# Designing a minibinder for a Chloroflexota cyclic nucleotide-binding domain-containing protein

The target is a cyclic nucleotide-binding domain-containing protein from unclassified Chloroflexota, or possibly one domain of it.

Target sequence: MNLNTYGDYARGVFFLLSGRARVESHTLAVYTVNQTVGITRGELVFHSGHVLRVFEQVDFVARLIRKYSYELIYGGETQWWYDSMPHPNVPELQSTHPHHKHVPPDIKHHRIPAPEMSFTRPNLPFLIEEVERLAR

Starting binder: SKKKLKLYKRQLKALKINAKAFKSYIKNLKASKNVDKEEIEGVKAAVAGVKGQDSGIDFSKEDGGDDALAELKAMKSEIQSDIAELEEELRKL

Predicted structure:
């Protein structure tokens, strides 16, 4: 993942999408809020009927992901989501703080560590592969 | 169907945002006097990605109301004009 410029960031996102046979289509917008901050927002639609909702905010000066939310939907129901909202007072989440994954049962409140997520490495390649494994 | 046409519209809206963001980015690069060859090659690759996104949105075989398809065709025509401008700005870089 290259976060030196918006151009490098956007190129990485579009290149990733061009190589995925199980991704049927997408609505991803990759844009800037200002010269420092970029956003990727939208959905990837898989041939299986899975939909991955993406929100990713990046910082081109710090060269990292500031925050994110990635939600998997199937049959109109949320299957899981990852987000980076800090929960510093939850001991079970400290090993991957602030990265965590919401999973059933009680998906809104059931959070587990997410060692696969990063602020310095791309998340979308892992997420696409995770959805592709479910779609098999 | 209406669900498919709504999806195409969302795809076209995202593509329009992407094309405008790249056009703005290239204009800012042109205002800068210190653009290196690697950055130019990176921009060329990103523009190819936007063109690929455009060609991947194909509703030529869809049945729909005349107004719904006309709106999609108008949106795509406008975006293709934006992409042509983007390519022209890239050539001047």
């Amino acid at each position: 993942m290259n976060l030196n410029t918006y151009g490098d960031y956007a190129r990485g996102v579009f290149f990733l999408l061009s190589g995925r046979a199980r991704v049927e289509s997408h609505t991803l917008a990759v844009y800037t809020v200002n010269q420092t901050v970029g956003i990727t927002r939208g959905e990837l639609v898989f041939h299986s009927g899975h939909v991955l909702r993406v929100f990713e905010q990046v910082d081109f000066v710090a060269r990292l992901i500031r925050k994110y939310s990635y939600e998997l939907i199937y049959g109109g129901e949320t299957q899981w989501w990852y987000d980076s909202m800090p929960h510093p007072n939850v001991p079970e989440l400290q090993s991957t703080h602030p990265h965590h994954k919401h999973v059933p049962p009680d998906i809104k409140h059931h959070r587990i560590p997410a060692p696969e997520m990063s602020f310095t490495r791309p998340n979308l390649p892992f997420l696409i592969e995770e959805v592709e494994r479910l779609a098999r | 169907s209406k669900k498919k046409l709504k999806l195409y519209k969302r795809q076209l809206k995202a593509l329009k945002i992407n094309a405008k963001a790249f056009k703005s980015y290239i204009k800012n690069l042109k205002a800068s006097k210190n653009v290196d060859k690697e950055e130019i090659e990176g921009v060329k690759a990103a523009v190819a990605g936007v063109k690929g996104q455009d060609s991947g949105i194909d509703f030529s075989k869809e049945d729909g109301g005349d107004d719904a398809l006309a709106e999609l065709k108008a949106m795509k025509s406008e975006i293709q004009s934006d992409i042509a401008e983007l390519e022209e700005e890239l050539r001047k870089l």

Every structure and binding outcome here is computed, not measured in an experiment.

## The binder's first helix

Trial 1. Binder Ala21 rests against the target's Tyr6 and Tyr31. What does A21P do?

Prediction: The variant is far less likely to bind, by the model, and cannot be placed reliably on the target. Proline lacks the amide hydrogen a helix needs, so it probably distorts this stretch.

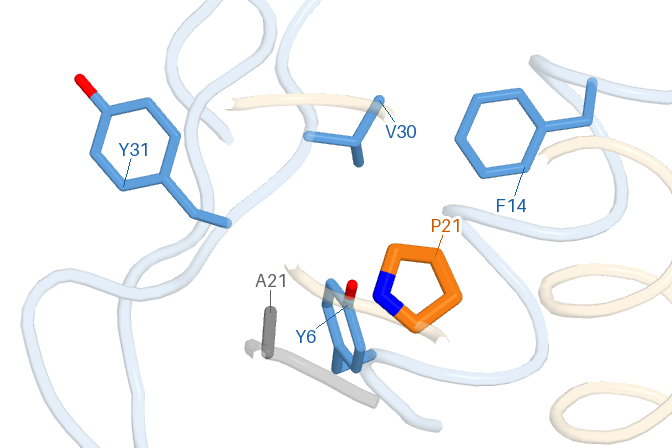
A21P laid onto the earlier pose near target Tyr6 and Tyr31, with the old side chain gray, the new one orange and target residues blue. Each close-up shows one of several predicted models, with close polar atoms joined by dashes; the text counts only contacts that most of the models share.

Trial 2. Binder Gln11 only grazes the target's Ser25, His26 and Thr27. How does Q11H fare?

Prediction: It is predicted to bind worse, although the histidine forms a hydrogen bond to the backbone of target His26. A stiff ring may suit this edge less well than flexible glutamine.

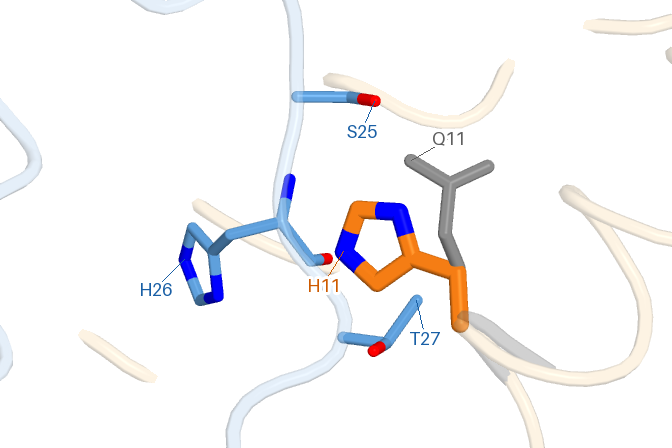
Q11H beside target Ser25, His26 and Thr27.

Trial 3. Binder Leu7 brushes the target's Ser25 and Thr27. What follows from L7I?

Prediction: The mutation is predicted to weaken binding. Isoleucine keeps only the faint touch on Ser25. Elsewhere, binder Glu39 meets target Thr5 and binder Gln53 bonds to the target's His26 backbone, but binder Phe22 leaves target Phe14. Branching close to the backbone may shorten the side chain's useful reach.

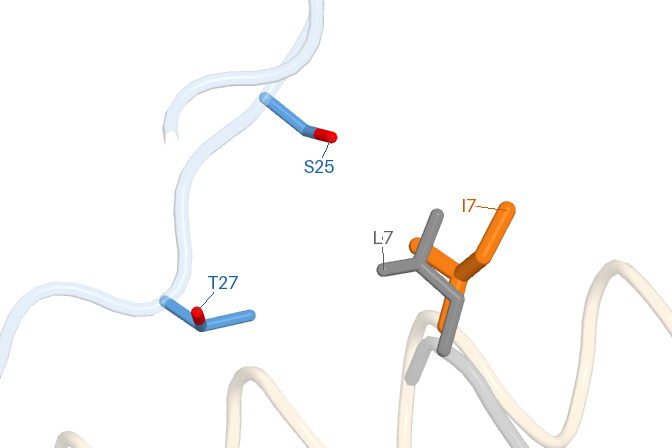
L7I with target Ser25 and Thr27.

Trial 4. Binder Ala14 lies against the target's Thr27 and Ala29. What happens with A14V?

Prediction: Binding is predicted to be much worse, and no dependable complex emerges. The helix probably lies too close to the target here to admit two more methyl groups.

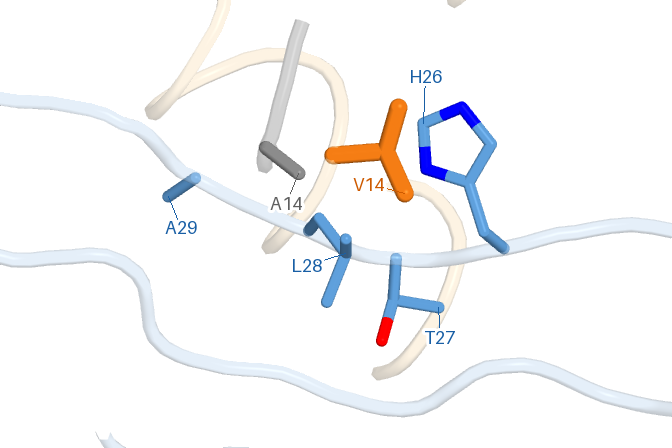
A14V laid onto the earlier pose, by target Thr27 and Ala29.

Trial 5. Besides Ala14's contacts, binder Ile17 touches target Ala29 and Tyr31, while binder Asn18 touches target Phe14 and hydrogen-bonds to the backbone of Leu28 and Val30. Binder Gly49 has no lasting partner. What does A14P/I17L/N18S/G49H do?

Prediction: The set is predicted to weaken binding greatly, leaving the binder's position uncertain. A mid-helix proline is a plausible cause, but the four effects cannot be separated.

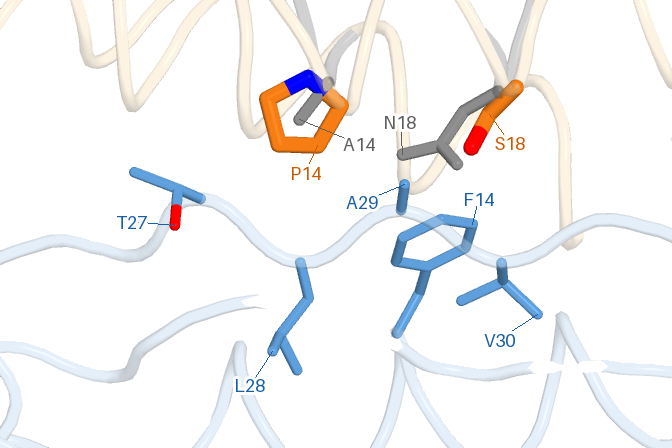
N18S and A14P laid onto the earlier pose, with target Phe14 and Thr27 through Val30.

## The binder's second helix

Trial 6. Binder Gly42 makes glancing contact with the target's Arg11. What is the effect of G42D?

Prediction: By the model, binding becomes far less likely, with no trustworthy arrangement of the two chains. Aspartate could in principle pair with arginine, but this spot may have room only for glycine.

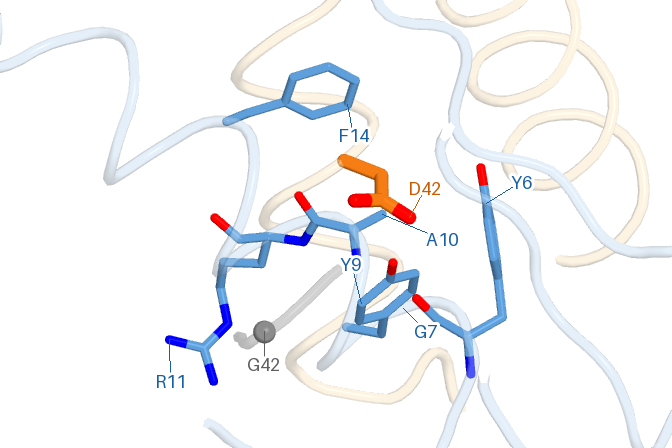
G42D laid onto the earlier pose, near target Gly7, Ala10 and Arg11.

Trial 7. Binder Gln53 leans on the target's His26. How does Q53L compare?

Prediction: This variant is predicted to bind worse. Leucine keeps His26 and adds target Phe14, so the contacts do not explain the decline. A partly exposed site may prefer a polar side chain.

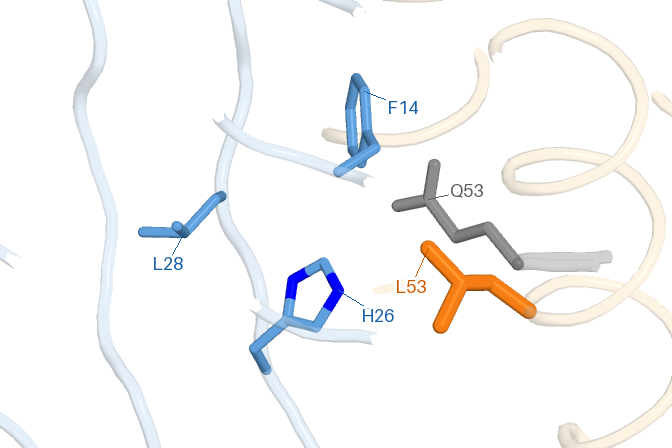
Q53L among target Phe14, His26 and Leu28.

Trial 8. Binder Glu39 just reaches the target's Thr5. What comes of E39T?

Prediction: The model makes it less likely to bind. The binder sits differently, with threonine skimming target Gly7 instead. Threonine is shorter, uncharged and less suited to helices, but the altered pose makes the cause hard to identify.

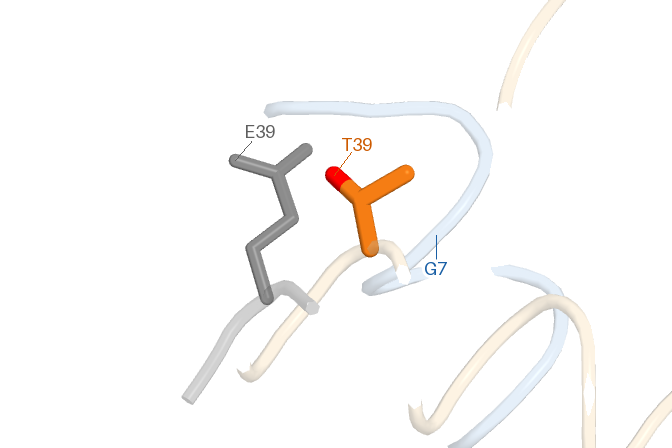
E39T near target Gly7, with the old binder laid onto the new pose.

## Around the target's Phe14 and Tyr6

Trial 9. The best design so far is still the starting one, whose Asn18 touches target Phe14 and bonds to the backbone of target Leu28 and Val30. What does N18T do?

Prediction: It is predicted to strengthen binding, and it is carried forward. Threonine keeps Phe14 and the Val30 bond but gives up Leu28. Its hydroxyl and methyl plausibly suit a site with backbone on one side and an aromatic ring on the other.

Other contacts shift too. Binder Gln11 bonds to the target's His26 backbone, binder Val50 replaces Phe22 against target Phe14, and binder Tyr25 loses its bond to target Thr5 and some contact with Gly7.

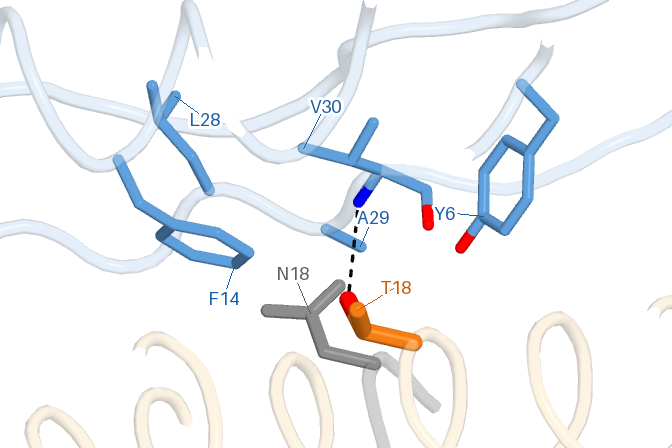
N18T with target Phe14, Leu28 and Val30.

Trial 10. Binder Ala21 touches target Tyr6 and Tyr31, and binder Ala46 touches target Arg11. Binder Ser24 and Gly49 have no regular partners. How does A21S/S24N/A46V/G49L fare?

Prediction: The combination is predicted to bind better and becomes the best design so far. Binder Ser21 keeps both tyrosines and adds hydrogen bonds to target Tyr6 and Thr32, including the latter's backbone. Binder Val46 covers target Gly7, Ala10 and Arg11, binder Leu49 meets target Arg11 and Phe14, and binder Asn24 stays free.

Binder Gln11 and Gln53 lose bonds to target His26, and binder Val50 leaves Phe14. The new polar anchor and fuller hydrophobic packing may outweigh these losses, though no single mutation can be credited.

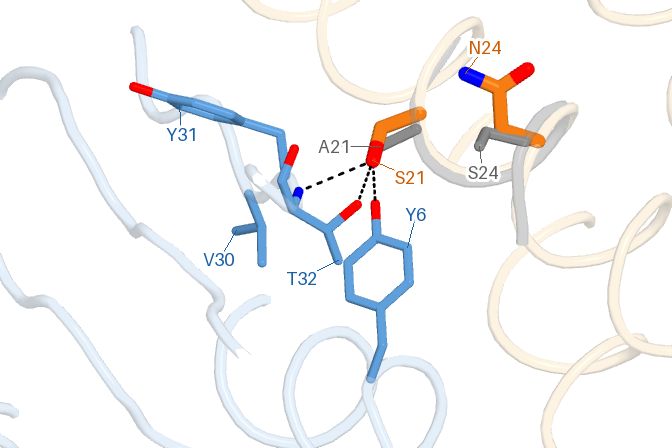
A21S and S24N with target Tyr6, Tyr31 and Thr32.

Trial 11. Binder Tyr25 lies by the target's Tyr6 and Gly7. What results from Y25F?

Prediction: Predicted binding is about the same, and the mutation is not kept. Phenylalanine touches only Tyr6, while binder Val46 picks up target Phe14. The tyrosine hydroxyl appears dispensable.

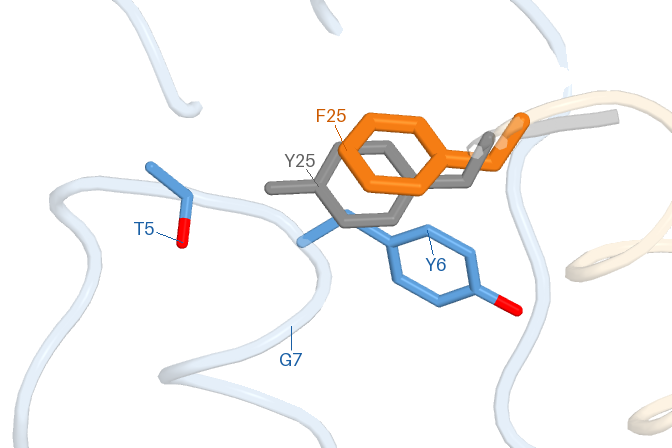
Y25F beside target Thr5, Tyr6 and Gly7.

## Along the target's strands and their margins

Trial 12. Binder Arg10 touches target Thr27 and forms a salt bridge with target Glu43. Binder Thr18 bonds to the target's Val30 backbone and, like binder Gln53, touches target Phe14. Binder Asn28 grazes target Gln35. What does R10S/T18Y/N28T/Q53F do?

Prediction: The variant is predicted to bind far worse and finds no reliable placement. Serine cannot form the salt bridge, and tyrosine may overfill position 18, but neither effect is isolated.

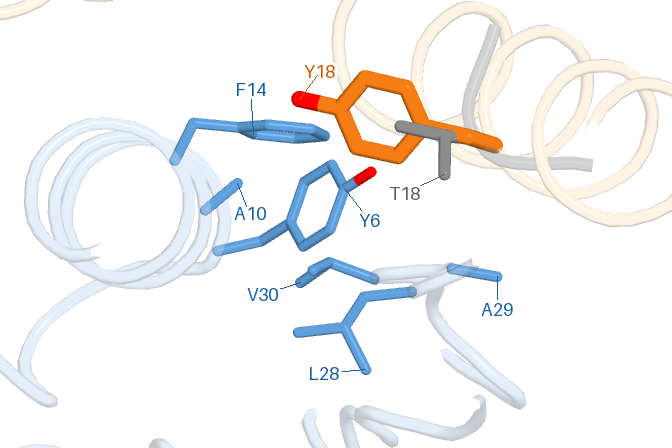
T18Y laid onto the earlier pose, among target Phe14, Leu28 and Val30.

Trial 13. Binder Ser21 sits against target Tyr6 and Tyr31 and hydrogen-bonds to Tyr6 and Thr32. What happens with S21E?

Prediction: A large weakening of binding is predicted. Glutamate touches all three residues and still bonds to Thr32, but the bonds to Tyr6 and the Thr32 backbone are gone. This snug site, which accepts alanine and serine, probably has trouble burying a long, charged side chain.

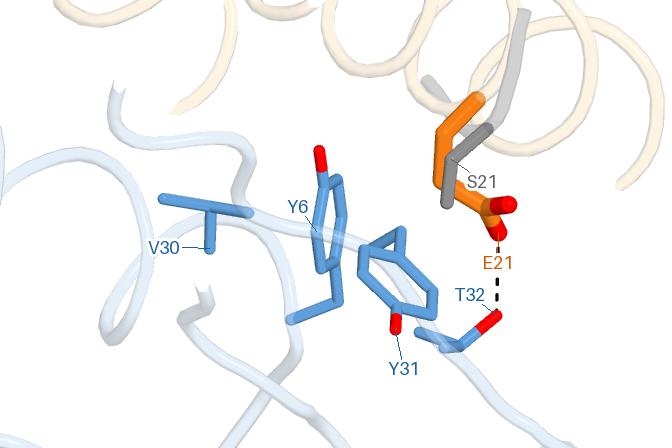
S21E with target Tyr6, Tyr31 and Thr32.

Trial 14. Binder Leu7 now lightly touches the target's Ser25, Thr27 and Val45. What is the effect of L7F?

Prediction: The model finds it about as likely to bind as the best design so far, so leucine stays. The ring makes firmer contact with all three, and binder Gln11 regains its bond to the target's His26 backbone. Extra contact at this margin seems to add little.

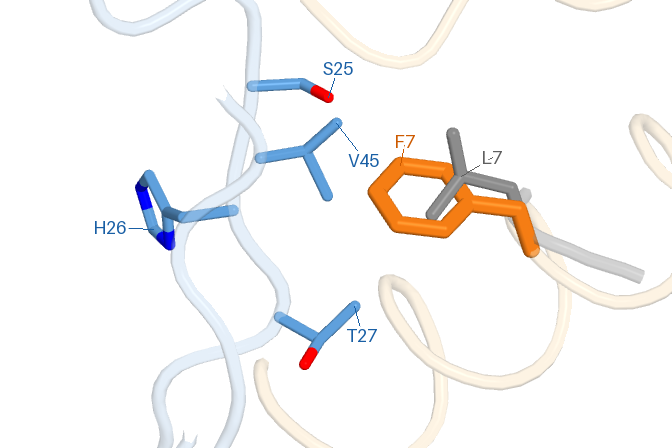
L7F with target Ser25, Thr27 and Val45.

Trial 15. Binder Gln11 skims the target's Ser25, His26 and Thr27. How does Q11V fare?

Prediction: It is much less likely to bind, by the model, which cannot settle on a complex. Such light contacts do not explain so large an effect. Given the histidine result too, the site may need a flexible, polar residue that favors helices.

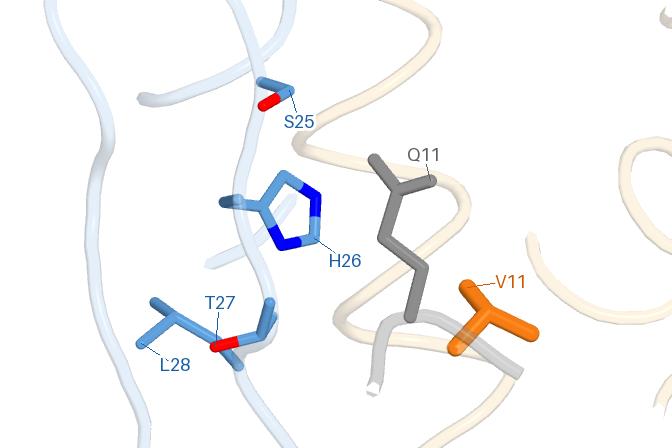
Q11V laid onto the earlier pose, near target Ser25, His26 and Thr27.

Trial 16. Binder Tyr25 still adjoins the target's Tyr6 and Gly7. What follows from Y25E?

Prediction: The mutation is predicted to strengthen binding and is kept. Glutamate touches Tyr6, and binder Val46 gains target Phe14. Y25F made the same contacts without benefit, so these do not explain the gain. A charged, helix-friendly residue may suit this rim better than an aromatic ring.

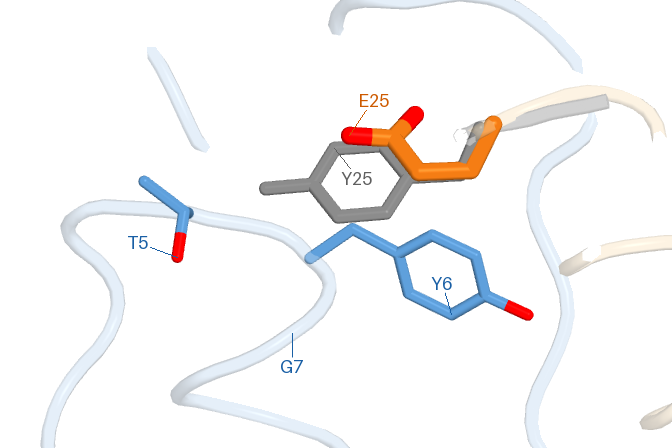
Y25E beside target Thr5, Tyr6 and Gly7.

## What the target wants from a binder

The best design overall carries N18T/A21S/S24N/Y25E/A46V/G49L. It is predicted to bind far better than the start, and its interface is modelled with confidence.

Final binder: SKKKLKLYKRQLKALKITAKSFKNEIKNLKASKNVDKEEIEGVKAVVALVKGQDSGIDFSKEDGGDDALAELKAMKSEIQSDIAELEEELRKL

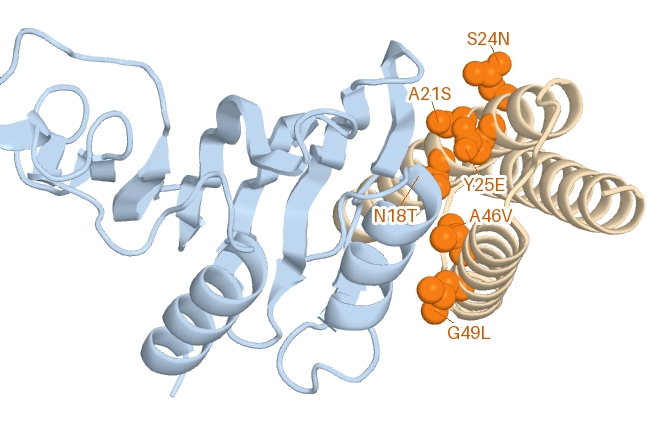
The final complex, with the target pale blue, the binder pale orange and side chains that differ from the start as orange spheres.

Along the target's strands, the predictions favor small side chains at the closest approaches: binder Ala14 against target Thr27 and Ala29, Thr18 bonding to the target's Val30 backbone, and Ser21 bonding to target Tyr6 and the Thr32 backbone. Binder Ile17 covers target Ala29 and Tyr31, and binder Arg10 pairs with target Glu43, though neither was tested alone.

Over the target's helix, they favor a hydrophobic surface. Binder Phe22, Ala45, Val46 and Leu49 together cover target Tyr6, Gly7, Ala10, Arg11 and Phe14, with glycine retained at binder position 42. At the margins they favor polar binder residues: Gln11, Glu25, Glu39 and Gln53.

The predictions argue against proline within the first helix, added bulk at binder position 14, acidic side chains at 21 or 42, and isoleucine at 7 or valine at 11. They also give no reason to pursue contacts for their own sake, since new ones at positions 7, 11 and 53 brought no predicted gain.